# Side chains at the interface of a minibinder and a MarR regulator

The target is a MarR family winged helix-turn-helix transcriptional regulator from Nocardioides.

Target sequence: MVNEVVARDAAIEELTTALLSTTRTLRSLSQREVIKVEGLRRADIPLLRQLAEHGPLRPGTIAERLFVGPSVVSRQLTTLVADGLVTRRSDPADARADLIDITAHGRDRLSSLWSGFVDHVGTRMDAWAEPDLTTLVRLLTDLNHSLNPAVPSTELEGTA

Starting minibinder: SEEAEKAFRADSRVAARRIRKLPNPGSPESLAILRERAQYLYQYYFDEDGEEAVEEVFLELVAQ

In silico complex, binder last:
Amino acid sequence: MVNEVVARDAAIEELTTALLSTTRTLRSLSQREVIKVEGLRRADIPLLRQLAEHGPLRPGTIAERLFVGPSVVSRQLTTLVADGLVTRRSDPADARADLIDITAHGRDRLSSLWSGFVDHVGTRMDAWAEPDLTTLVRLLTDLNHSLNPAVPSTELEGTA
Amino acid sequence: SEEAEKAFRADSRVAARRIRKLPNPGSPESLAILRERAQYLYQYYFDEDGEEAVEEVFLELVAQ
Repeated sequence: MVNEVVARDAAIEELTTALLSTTRTLRSLSQREVIKVEGLRRADIPLLRQLAEHGPLRPGTIAERLFVGPSVVSRQLTTLVADGLVTRRSDPADARADLIDITAHGRDRLSSLWSGFVDHVGTRMDAWAEPDLTTLVRLLTDLNHSLNPAVPSTELEGTA
Repeated sequence: SEEAEKAFRADSRVAARRIRKLPNPGSPESLAILRERAQYLYQYYFDEDGEEAVEEVFLELVAQ
């Protein structure tokens, strides 16, 4: 009884340490890896992700979410429009305001970035057998459910 | 360039002022946001990671 509690507590501590270390490693990997995608600047990625996930957005909302001055966002949007990665149109709720939305081309550039990152991870995992990768994915999925139990089971069943 | 360096630093100070308005501006969470914004602005102006320059500016902003 007590020995099993100590062993389980030790395992939980090791797991917690491993998870934090993995998070730091993944952050370092994405920062260190210079994944070049034609027509996509690294500074554009956070802005494009905001639009892909939450868009369309007003420029002021983008500046608020990114915690940067409106002039930076305004200049960045001018470049992104010229590159065809975003569009600018009148807000139907307020004709004096603009709405910014990511284009299909912008989404394709983000997808290319993701594919490049997946390929990079894959080269680091070459020594891993496919069944081990599959097992790891399942265990991480189970772990996420355990750490976030508020997610409805119907939704998880439909998306997992 | 010298102009890009000045703009980077000016915009980083703007970002720091906005982040200081958060509920716990000295918290690890708020400091992480500040570091991310300095990184964002460096990449905007220089299209490079600039890890040393970003860290230097981050420490200056924290000291203010």

All structures and binding effects here are computed, not measured, and may be mistaken.

## Helices 1 and 2 at the target's F67 and V68

What happens with the binder replacements R18Y and Y40V? R18, in helix 1, rests on the target's F67 and hydrogen-bonds to its V68 backbone. Y40, in helix 2, lies against the target's P46 and V68 and hydrogen-bonds to Q76.

Result: This candidate is expected to reduce affinity and has no reliable placement on the target. Valine lacks tyrosine's reach and hydroxyl, but either replacement could be responsible.

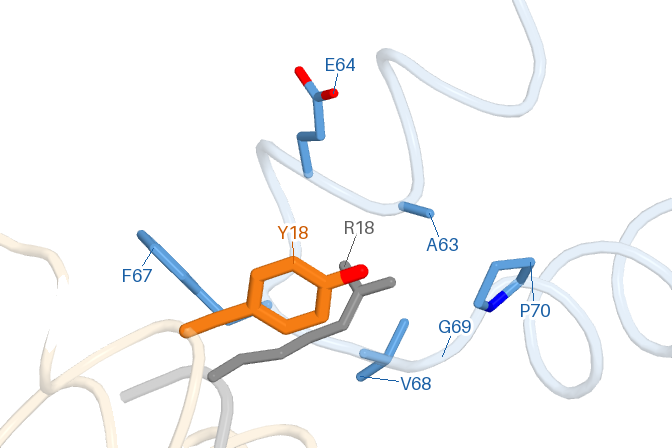
R18Y near the target's F67 and V68, with the old side chain gray, the new one orange and target residues blue. These views use one predicted model apiece and draw its polar contacts as dashes; a bond that most other predictions lack is treated as absent in the text.

How about A15F with L41Q? In helix 1, A15 grazes the target's F67, while L41 in helix 2 contacts its V68 and V72.

Result: Lower affinity is expected, and the binding mode is uncertain. Polar glutamine may suit the valines poorly, or phenylalanine may crowd its surroundings.

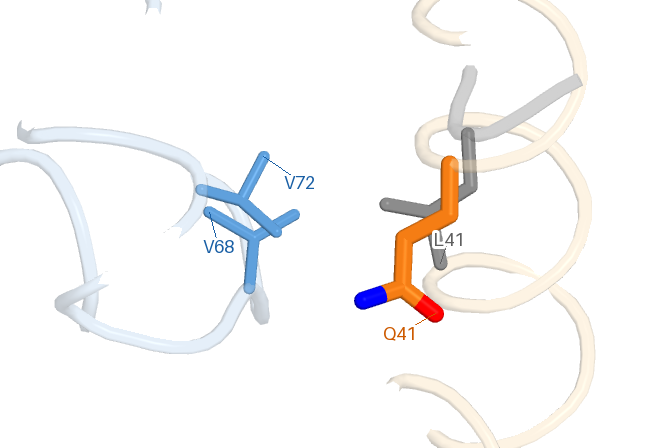
L41Q beside the target's V68 and V72.

Does adding charges through V14E and A53K matter? V14 only brushes the target's G69, and A53, in helix 3, has no lasting target contact.

Result: The pair is expected to enhance affinity and enters the parent sequence, the best design so far. Neither new residue keeps a target contact and R18 loses its hydrogen bond, so the contacts leave the gain unexplained.

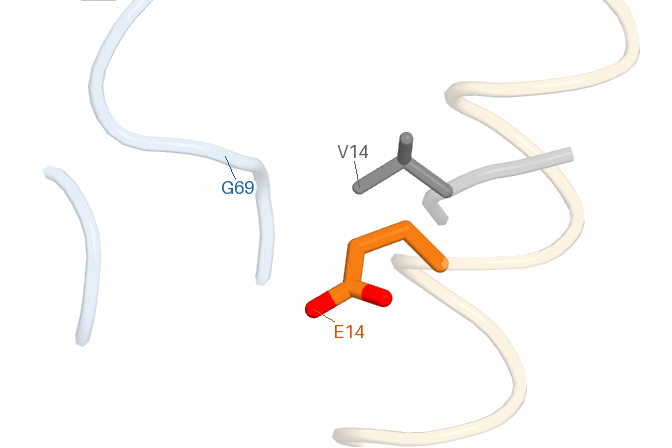
V14E near the target's G69.

What does R18M do? The binder's arginine now lies against the target's F67 and V68.

Result: Expected affinity is essentially unchanged, and the parent sequence keeps R18. Methionine touches the same residues, suggesting that a long, flexible chain matters more here than charge.

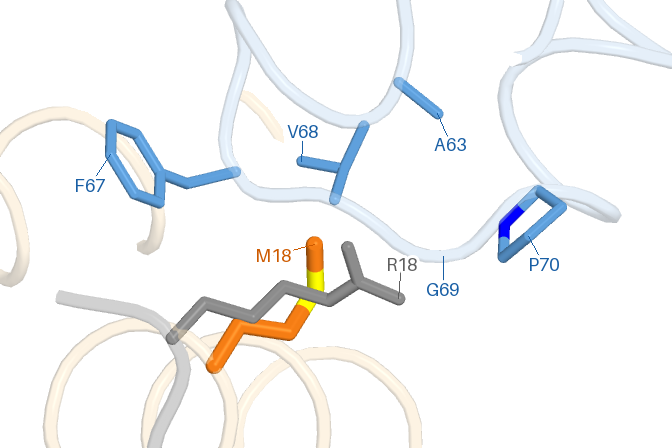
R18M alongside the target's F67 and V68.

What follows from R37L plus E51Y? R37, in helix 2, leans on the target's L66 and F67 and hydrogen-bonds to the L66 backbone. E51, in helix 3, skims its Q31.

Result: The combination is expected to reduce affinity. L37 meets the target's F67 and V68, Y51 meets Q31, and the binder's D47 and D49 gain contacts around the target's R41 and R42. However, the binder's R18 and I19 lose their packing, a shift that may outweigh those gains.

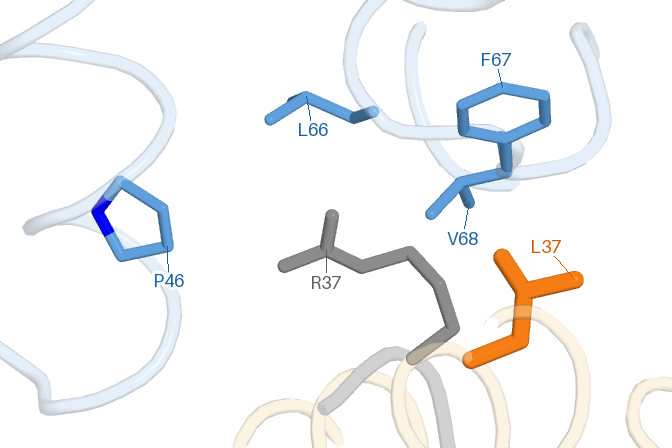
R37L with the target's L66, F67 and V68.

## The helical face at the target's V72 and Q76

How does the binder respond to L41W and Y44F? L41 sits on the target's V68 and V72. Y44, further along helix 2, contacts its V72 and Q76 and hydrogen-bonds to R75.

Result: A large drop in affinity is expected, with no dependable bound arrangement. Tryptophan may be too bulky for the valines, though the two replacements are not tested separately.

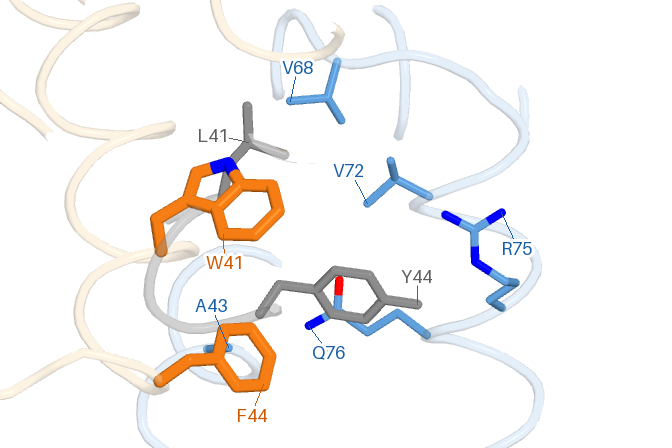
Y44F and L41W, overlaid on the earlier design's pose, near the target's V68, V72, R75 and Q76.

And D11L with Y44H? D11, in helix 1, touches the target's V72, while Y44 spans its V72, R75 and Q76.

Result: These are expected to reduce affinity sharply, and the model cannot place the binder with confidence. Losing an acid near the target's R75 could hurt, as could putting polar histidine beside its V72.

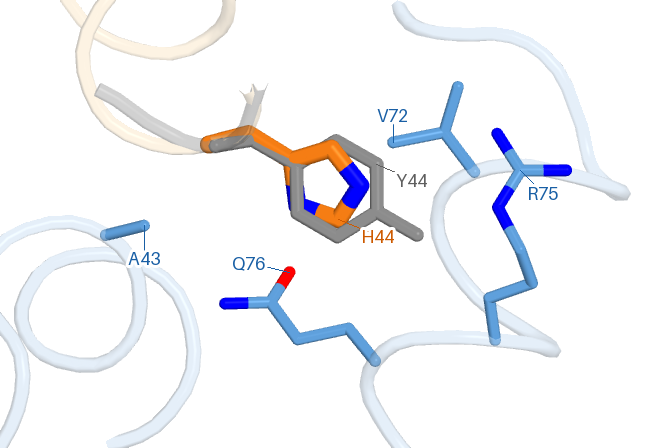
Y44H among the target's A43, V72, R75 and Q76.

## The target's F67, R42 and P46

What if I19A shortens a single side chain? The binder's I19, in helix 1, rests against the target's F67.

Result: Affinity is expected to fall. A19 has no stable target contact, and the binder's D11 and R18 lose their packing too, although its R37 and D47 gain backbone hydrogen bonds. Isoleucine's nonpolar bulk probably helps seat helix 1.

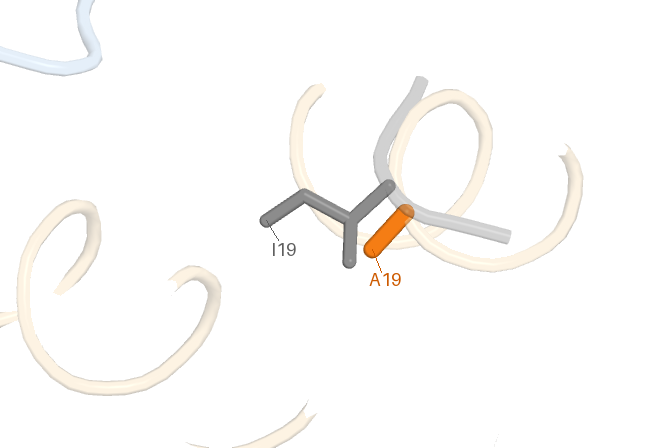
I19A, with the old binder overlaid on the new pose and no target residue near enough to draw.

Where do R18V and D49Y lead? R18 covers the target's F67 and V68, and D49, in the loop after helix 2, forms a salt bridge with its R42.

Result: This candidate is expected to reduce affinity greatly and yields no trustworthy pose. Valine is short and a poor helix former, while tyrosine removes a charge pair. Either could contribute.

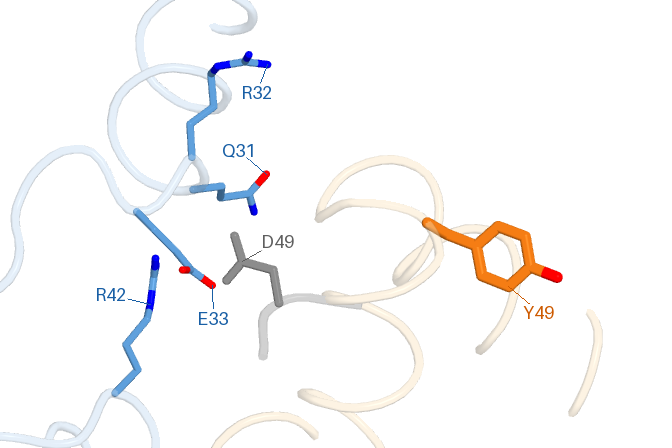
D49Y, overlaid on the earlier design's pose, near the target's Q31 and R42.

What does Y40Q do alone? The binder's tyrosine lies against the target's P46, V68 and Q76 and hydrogen-bonds to Q76.

Result: Far lower affinity is expected, and the binder's position becomes uncertain. Glutamine can still form hydrogen bonds, so the likely loss is the broad ring that fits this largely nonpolar surface.

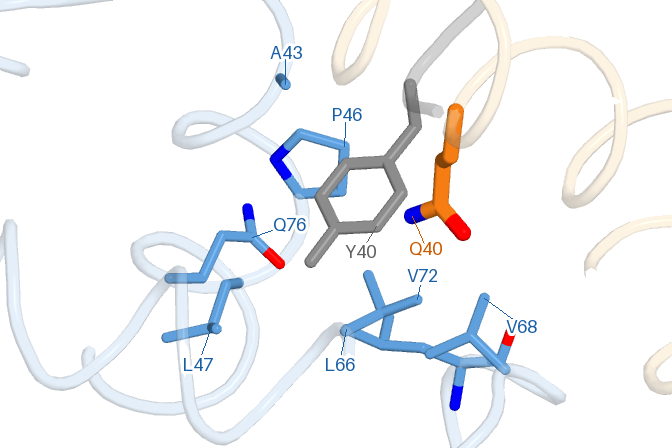
Y40Q facing the target's P46, V68 and Q76.

What happens when Y40Q is paired with Y45K? Y40 holds the contacts just described, and Y45, also in helix 2, hydrogen-bonds to the target's R75.

Result: The expected reduction in affinity is again large, with no reliable pose. Lysine might repel the target's R75, but Y40Q alone is enough to account for the outcome.

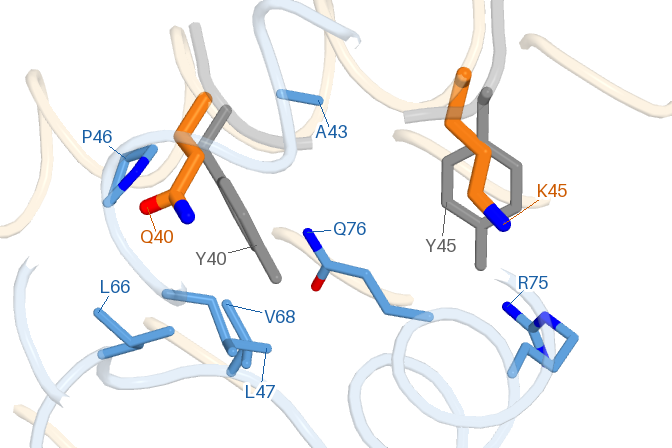
Y40Q and Y45K near the target's P46, V68, R75 and Q76.

## Helix 2 near the target's A43 and L66

Does one methylene group matter, as in Q43N? The binder's Q43 contacts the target's A43.

Result: The replacement is expected to enhance affinity and joins the parent sequence. N43 touches the target's R42 as well as A43. The binder's D47 now meets the target's R41 and hydrogen-bonds to its R42 backbone, while D49 loses its salt bridge. The shorter amide may let this region fit more closely.

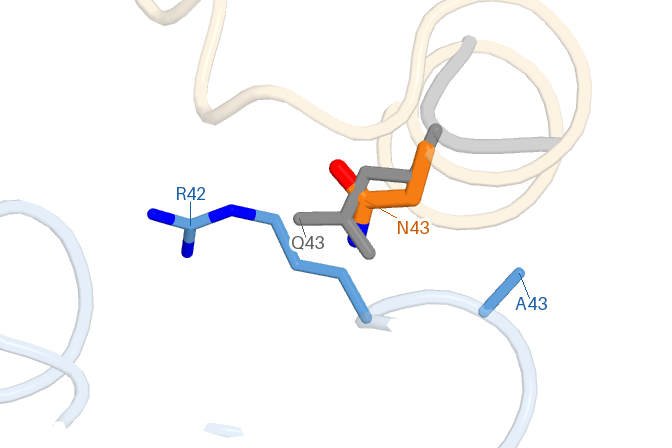
Q43N next to the target's R42 and A43.

What comes of Y44L? The binder's Y44 now touches the target's A43, V72 and Q76 and hydrogen-bonds to R75.

Result: Higher affinity is expected, so L44 is carried forward. It keeps only the contacts with the target's A43 and Q76. A compact aliphatic chain may fit better than a ring, and the hydrogen bond appears dispensable.

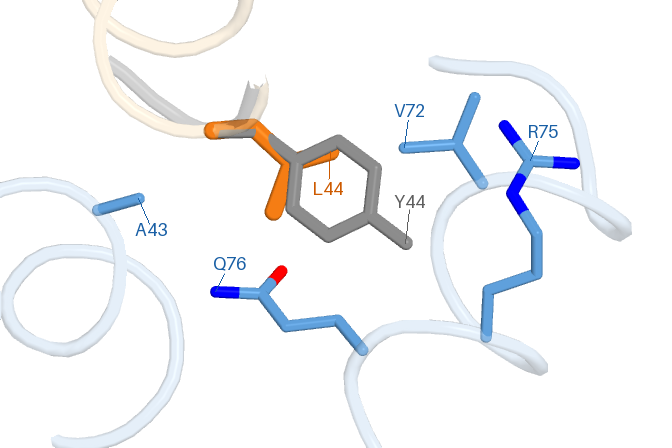
Y44L with the target's A43, V72, R75 and Q76.

How do N24D and R37A fare together? N24, in the loop after helix 1, has no persistent target contact. R37 rests on the target's L66 and hydrogen-bonds to its backbone.

Result: Together they are expected to enhance affinity, and both are kept. D24 makes no lasting contact, A37 just grazes the target's L66, and the binder's N43 gains a hydrogen bond to the target's Q31. Both replacements make the binder more negative, which may suit this arginine-rich site, but neither can be credited alone.

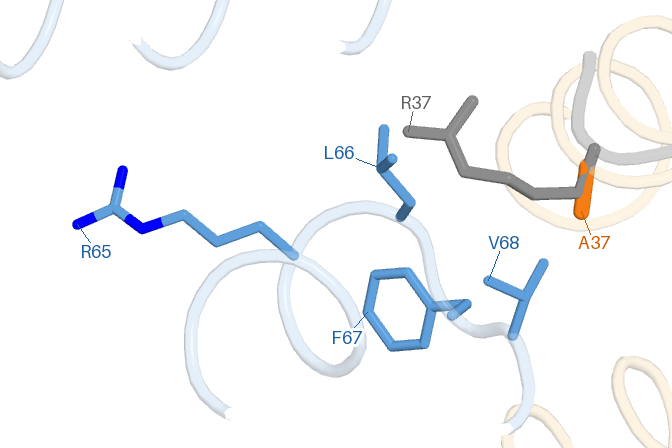
R37A near the target's R65, L66 and F67.

## Positions outside the contact surface

What about E2D? E2, at the start of the binder's helix 1, does not consistently touch the target.

Result: Expected affinity holds about level, and the parent sequence retains E2. D2 likewise has no regular contact and carries the same charge, which probably explains the similarity.

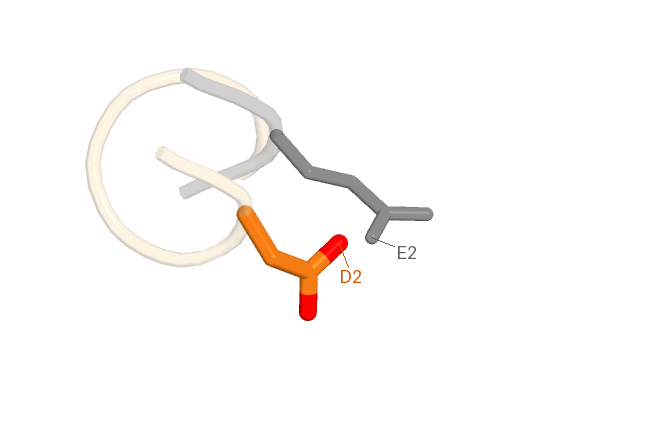
E2D, with no target residue close enough to show.

And what does A38L do? A38, in the binder's helix 2, has no sustained target contact.

Result: Leucine is expected to enhance affinity and is adopted. It does not engage the target either, so the contacts offer no explanation. Better packing within the binder is one possibility.

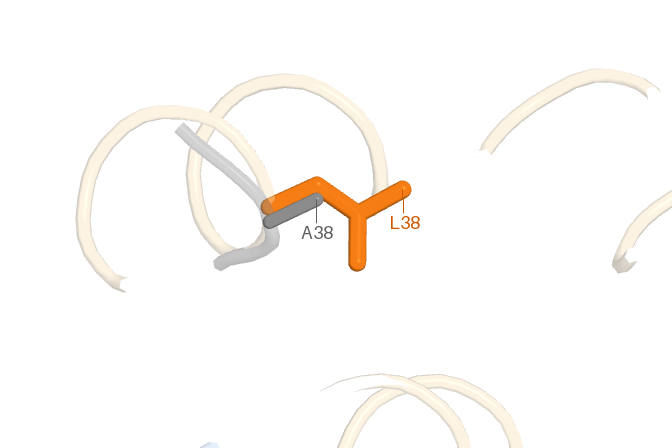
A38L, with no target residue within drawing range.

## What the target wants from a binder

The best design carries V14E, N24D, R37A, A38L, Q43N, Y44L and A53K. Its interface is modelled with confidence, and its expected affinity is far above that of the start.

Final sequence: SEEAEKAFRADSREAARRIRKLPDPGSPESLAILREALQYLYNLYFDEDGEEKVEEVFLELVAQ

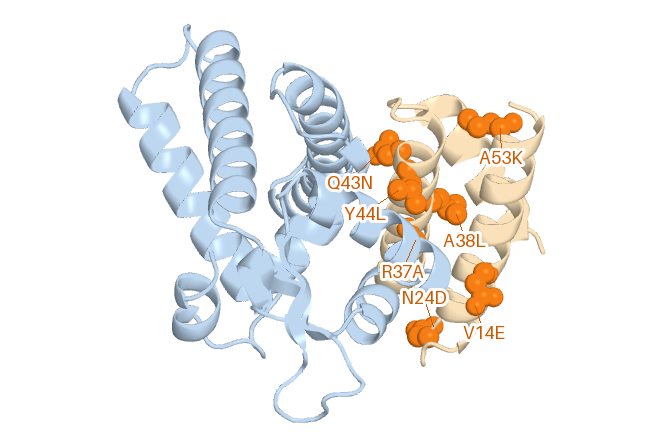
The final complex, with the target pale blue, the binder pale orange and side chains that differ from the start as orange spheres.

The predictions favor a nonpolar center. The binder's I19, L22 and I33 gather around the target's F67, joined by a long chain, arginine or methionine, at position 18. The binder's Y40 covers the target's P46 and V68 and hydrogen-bonds to Q76, while its L41 meets the target's V68 and V72. Compact side chains, asparagine at 43 and leucine at 44, are preferred against the target's A43.

Around this center, the model pairs binder acids with target arginines: D11 with R75, D47 with R42 and E51 with R24. The binder's Y45 also hydrogen-bonds to the target's R75. None of these pairings is tested in isolation.

The predictions argue most directly against losing the ring at binder position 40 or trimming I19 to alanine. Polar or very bulky residues at 41, and removal of the acids at 11, 49 or 51, also call for caution, though that evidence comes only from paired replacements.